# Varying a minibinder against a Geobacteraceae response regulator receiver protein

The target was a response regulator receiver protein from Geobacteraceae.

Target sequence: MKTILLIDDSRPQLLSAKFTLQHGGHRVETVSDPLLALDRIKEVEPDLIITDINMPGKDGIAIVREVRQLAQFSSTPLLVMSTDSQKHLFEQARVAGASGWLMKPVKQEDLLATVNKLLSRE

Starting binder: MSRSFTEEERRRIRFALEVIEDMLRELEEGKPVDPFLLQITFEGGKVEAELSPDPEDYRRALEELRRLLQ

All structures and binding effects here were computed, not measured.

## Round 1: Gln39→Met/Glu50→Asp

Gln39→Met/Glu50→Asp was predicted to be favorable for binding. On the binder's first strand, Met39 kept the backbone hydrogen bonds to target Trp101 and Met103 and the packing against Leu102, trading a hydrogen bond to Thr114 for contact with Asp110. On the second strand, the shorter Asp50 formed salt bridges with both target Lys117 and Arg121, where glutamate had engaged only Arg121. Either greasier packing or extra charge pairing could have helped, and both changes were carried forward.

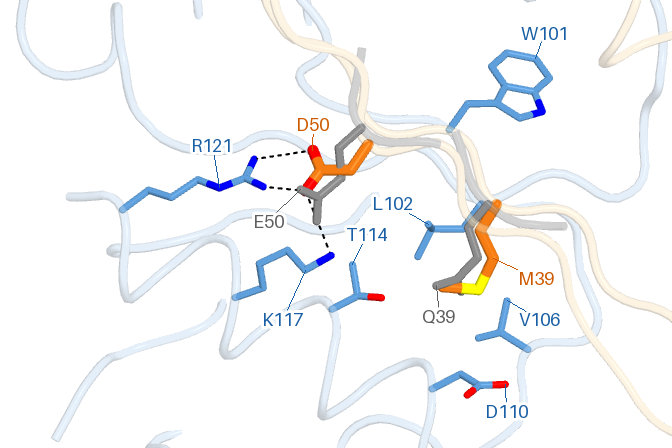
Gln39→Met/Glu50→Asp near target Leu102, Lys117 and Arg121, with old side chains gray, new ones orange and target residues blue. The close-ups each come from a single predicted structure, whose polar contacts are dashed; the discussion ignores those that don't recur across predictions.

## Round 2: Arg12→Phe/Leu38→Met

Calculations indicated that Arg12→Phe/Leu38→Met strongly disfavored complex formation, so the pair was dropped. In the binder's first helix, Phe12 still touched target Met103 and added Ser85, while binder residue 38, on the first strand, shifted from target Trp101 to Phe90. These modest differences did not explain so large a setback.

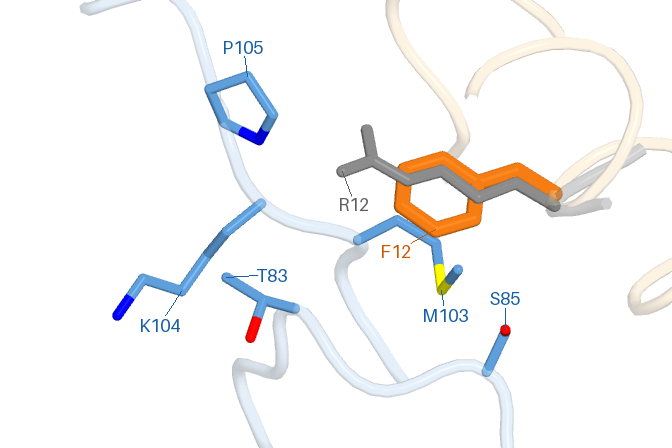
Arg12→Phe beside target Ser85 and Met103.

## Round 3: Leu38→Met/Glu48→Asp

With Leu38→Met/Glu48→Asp included, the binder was expected to fall far short of the running best. Met38 again moved from target Trp101 to Phe90. Asp48, on the second strand, kept the salt bridge to target Lys117, but binder Asp50 lost its own bridge to that lysine. Two rejected pairs now shared Met38, casting suspicion on it without isolating it.

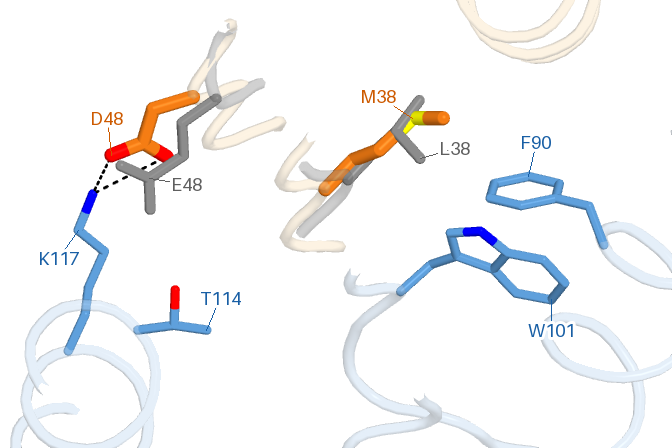
Leu38→Met/Glu48→Asp with target Phe90, Trp101, Thr114 and Lys117.

## Round 4: Val19→Trp/Ile40→Ser

Following Val19→Trp/Ile40→Ser, the binder was predicted to bind much more weakly. On the helix, Trp19 reached beyond target Phe90 to Lys87 and Arg94, but binder Met23 lost contact with Phe90. On the first strand, Ser40 still touched target Met103 and added a hydrogen bond to its backbone. Crowding by tryptophan, or the loss of isoleucine's hydrophobic bulk, may have outweighed the new contacts.

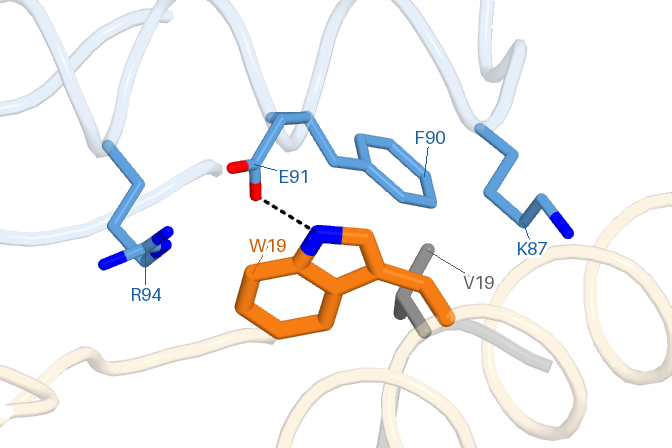
Val19→Trp near target Lys87, Phe90 and Arg94.

## Round 5: Met39→Leu/Thr41→Ser

Following Met39→Leu/Thr41→Ser, the modelled complex was more stable, and this design became the running best. Leu39 made the same contacts as methionine. Further along the strand, Thr41 had hydrogen-bonded to the backbone of target Pro105; Ser41 instead lay against Val106 and Lys107, bonding to the Lys107 backbone and to Asp110.

Binder Phe42 and Gly45 also gained backbone hydrogen bonds to target Lys107. This network plausibly outweighed a lost salt bridge between binder Lys46 and target Asp110. Binder Leu38 shifted from target Trp101 to Phe90, so that shift alone was unlikely to explain rounds 2 and 3.

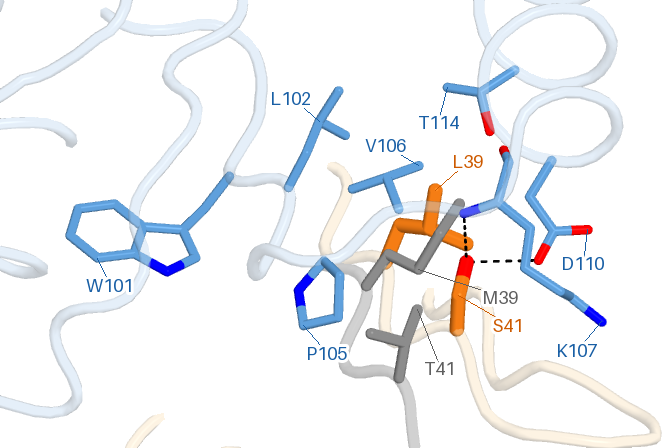
Met39→Leu/Thr41→Ser with target Leu102, Pro105, Val106, Lys107 and Asp110.

## Round 6: Phe36→Asp/Glu48→His

Phe36→Asp/Glu48→His was computed to be highly unfavorable for binding, and the binder could not be placed reliably. Phe36, on the first strand, had nestled among target Phe90, Arg94 and Ala98 through Trp101, while Glu48 had engaged target Thr114 and Lys117. Losing the aromatic packing, the salt bridge or both was the likely cause.

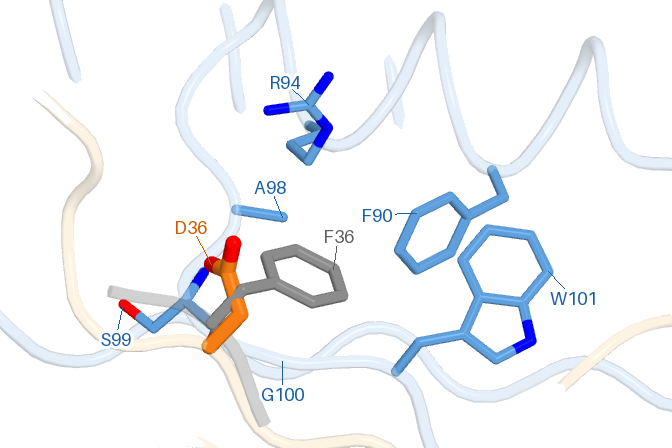
Phe36→Asp among target Phe90, Arg94 and Trp101.

## Round 7: Val19→Asn/Ile40→Val

Calculations indicated that Val19→Asn/Ile40→Val was roughly neutral toward complex formation, and neither change was kept. Asn19 still met target Phe90, and Val40 still met target Met103. Apparently position 19 could accept a small polar residue, and position 40 a smaller hydrophobic one.

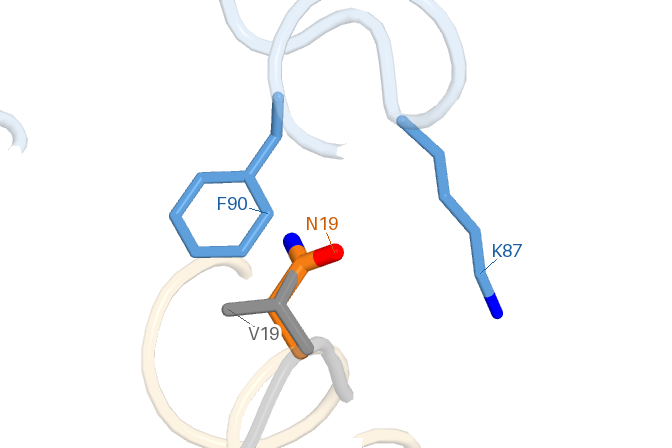
Val19→Asn beside target Lys87 and Phe90.

## Round 8: Pro32→Lys/Leu37→Ile

With Pro32→Lys/Leu37→Ile included, the binder was predicted to track the running best closely, and did not replace it. Loop residue 32 made no lasting target contact in either form. Ile37 preserved the first strand's backbone bonds to target Ser99 and Trp101, while its side chain switched from target Thr114 to Leu118, seemingly an even trade.

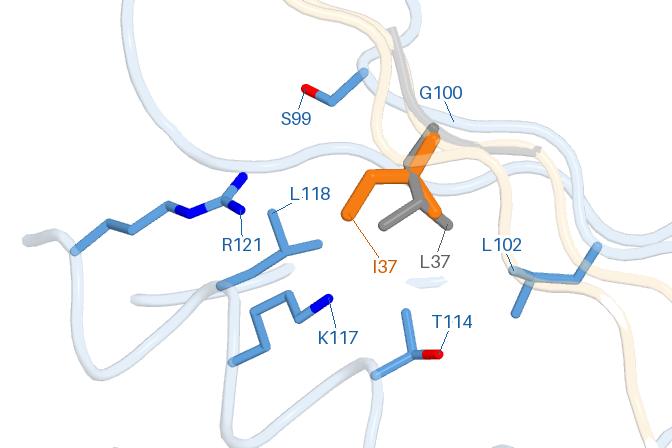
Leu37→Ile near target Ser99, Thr114 and Leu118.

## Round 9: Leu39→Met/Phe42→Leu

Following Leu39→Met/Phe42→Leu, predicted binding was about as strong as before, so the running best stood. Met39 added contact with target Val106. Residue 42 bonded to target Lys107 through its backbone, which leucine did too. The apparent equivalence of methionine and leucine hinted that Ser41 had mattered more in round 5.

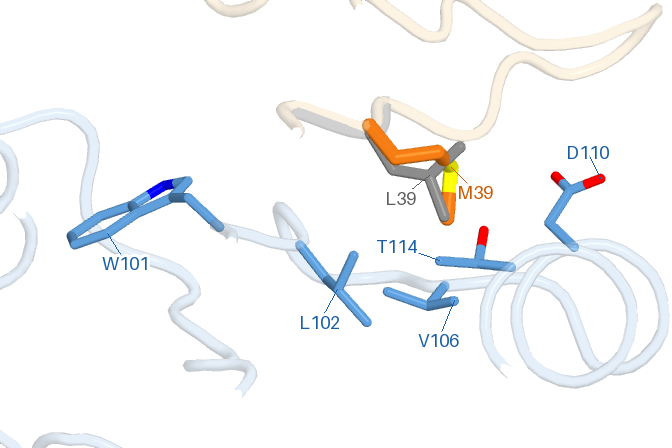
Leu39→Met with target Leu102, Val106 and Asp110.

## Round 10: Phe15→Ala/Leu38→Phe

Following Phe15→Ala/Leu38→Phe, the computed complex was far less stable. The helix's Phe15 had covered target Ser85, Gln86, Lys87, Phe90 and Met103, whereas alanine only grazed Ser85 and Met103. Phe38 reached target Trp101 as well as Phe90. Removing the helix's large ring was probably costly, though extra bulk at 38 could also have hurt.

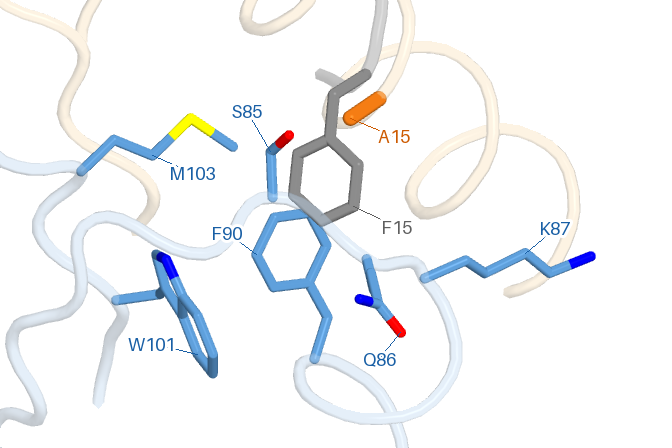
Phe15→Ala facing target Ser85, Gln86, Lys87, Phe90 and Met103.

## Round 11: Leu37→Lys/Leu38→Lys

Leu37→Lys/Leu38→Lys was predicted to be very unfavorable for binding, with no dependable bound arrangement to inspect. The leucines had rested against target Thr114 and Phe90, respectively. Two positive charges presumably suited these packing sites poorly, especially near target Arg94, Lys117 and Arg121.

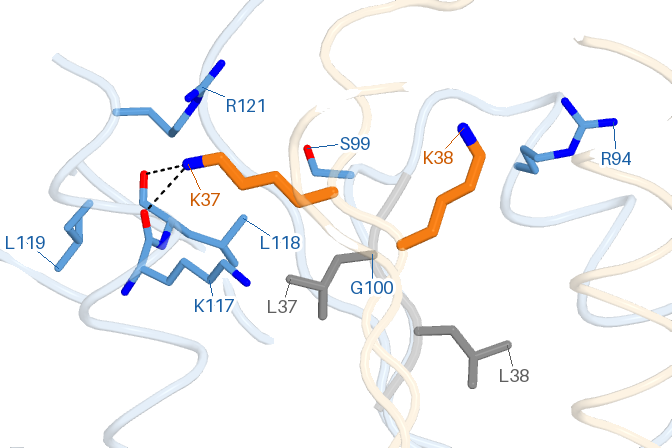
Leu37→Lys/Leu38→Lys with target Arg94, Lys117 and Arg121.

## Round 12: Phe36→Lys/Leu39→Phe

Calculations indicated that Phe36→Lys/Leu39→Phe heavily disfavored complex formation. Lys36 touched target Arg94 and bonded to the Ala98 backbone, but gave up the ring's other contacts, including Phe90 and Trp101. Phe39 lost the backbone bond to target Met103 and the contact with Asp110. Both aromatic packing and strand pairing appeared to suffer.

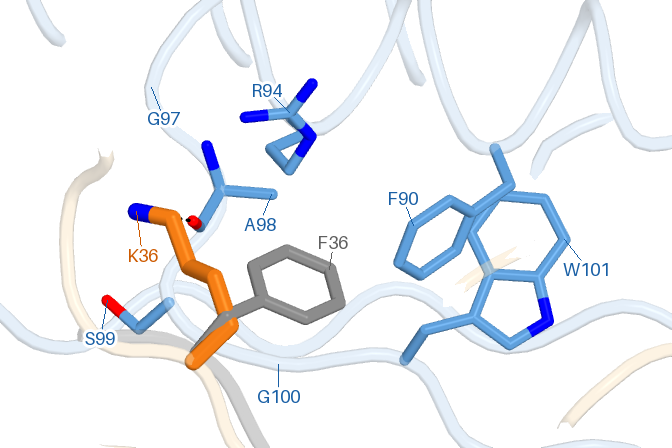
Phe36→Lys near target Phe90, Arg94, Ala98 and Trp101.

## Round 13: Leu39→Gln/Asp50→Glu

With Leu39→Gln/Asp50→Glu restoring two starting residues, the binder was expected to underperform the running best. Gln39 regained its hydrogen bond to target Thr114 but left Asp110, and Glu50 bridged only target Arg121. Binder Ser41 also lost its packing on target Val106 and its bond to the Lys107 backbone. This mirrored round 1, again without separating the two positions.

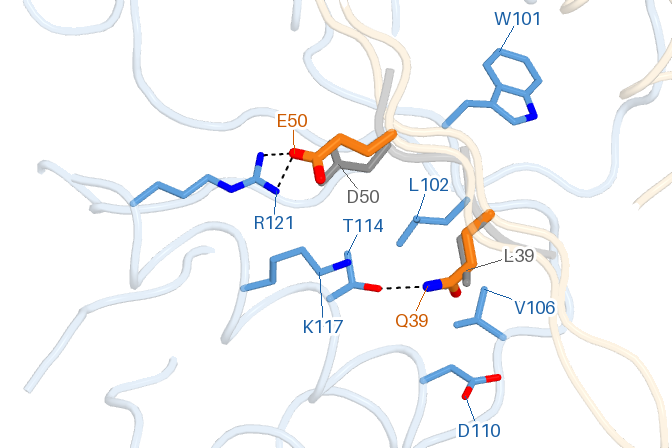
Leu39→Gln/Asp50→Glu with target Asp110, Thr114, Lys117 and Arg121.

## Round 14: Leu39→Phe/Glu48→Arg

Following Leu39→Phe/Glu48→Arg, modelled binding was far weaker. Arg48 abandoned target Thr114 and Lys117 for a salt bridge with Asp110. Phe39 kept the strand pairing and reached target Val106, while binder Ser41 lost that contact and its bond to the target's Lys107 backbone. The charge reversal, crowding by the ring or both could have been responsible.

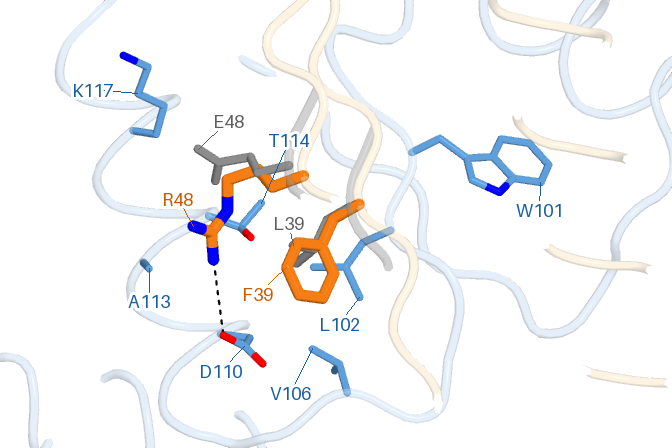
Leu39→Phe/Glu48→Arg near target Val106, Asp110, Thr114 and Lys117.

## Round 15: Phe36→Pro/Glu48→Arg

Following Phe36→Pro/Glu48→Arg, the complex was predicted to be much less stable. Pro36 retained target Phe90, Arg94 and Gly100 but lost Ala98, Ser99 and Trp101, and proline generally fits strands poorly. Arg48 sat near target Lys117, replacing a salt bridge with probable repulsion.

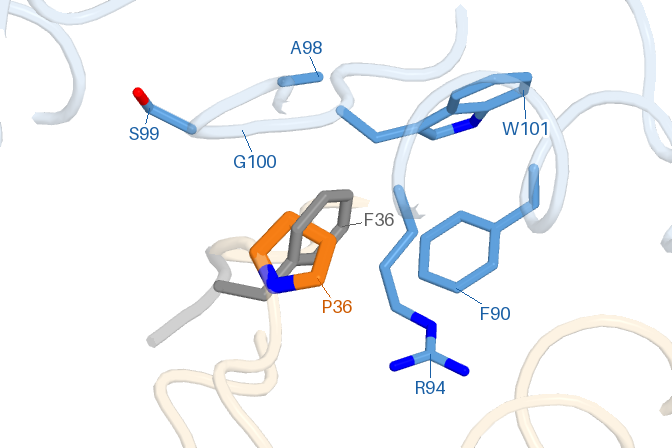
Phe36→Pro among target Phe90, Arg94, Gly100 and Trp101.

## Round 16: Phe36→Thr/Leu39→Phe

Phe36→Thr/Leu39→Phe was computed to be strongly unfavorable for binding. Thr36 touched only target Phe90, seemingly too small to fill the ring's place. Phe39 kept its backbone bonds and again gained target Val106 as binder Ser41 lost it, so either change may have contributed.

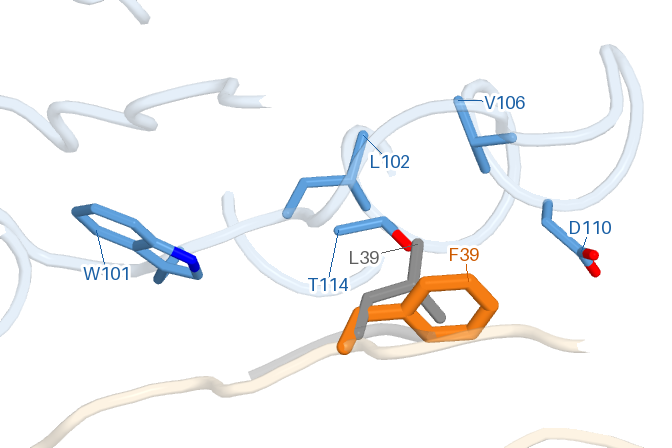
Leu39→Phe beside target Leu102, Val106 and Asp110.

## The overall best and what the predictions favored

The best design came from round 5. It carried Gln39→Leu/Thr41→Ser/Glu50→Asp relative to the start and was predicted to bind far better.

Final binder: MSRSFTEEERRRIRFALEVIEDMLRELEEGKPVDPFLLLISFEGGKVEADLSPDPEDYRRALEELRRLLQ

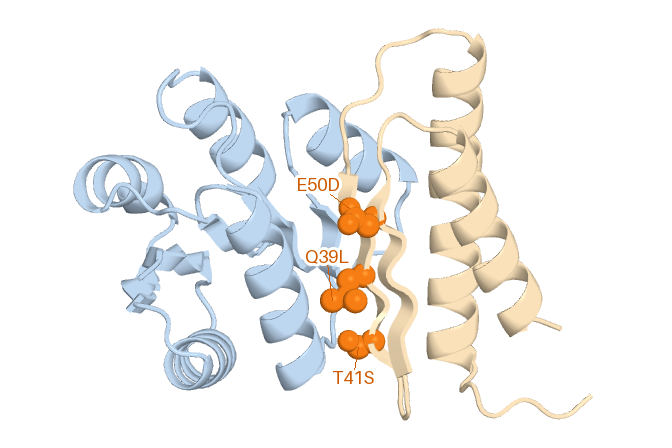
The final complex, with the target pale blue, the binder pale orange and side chains that differ from the start as orange spheres.

The predictions favored a binder strand paired through residues 37 and 39 with the backbone of target Ser99, Trp101 and Met103, alongside broad aromatic packing from binder Phe15 and Phe36 around target Phe90. Medium hydrophobic side chains suited that strand: leucine or isoleucine at 37, leucine at 38, leucine or methionine at 39, and isoleucine or valine at 40.

Around this core, they favored a small hydroxyl at binder position 41 for target Lys107 and Asp110, with binder Glu48 and Asp50 facing target Lys117 and Arg121. Binder Asp22 and Glu26 bridged target Lys87 and Arg94 but were never varied. The binder tolerated Asn19, Lys32 and Leu42.

Designs fared worse in the predictions when they lost the ring at 15 or 36, replaced Leu38 or Glu48, put lysines in the paired strand, or carried phenylalanine or glutamine at 39. The same held for those with Phe12, or Trp19 plus Ser40. Because changes always came in pairs, each preference for a single position remained an inference.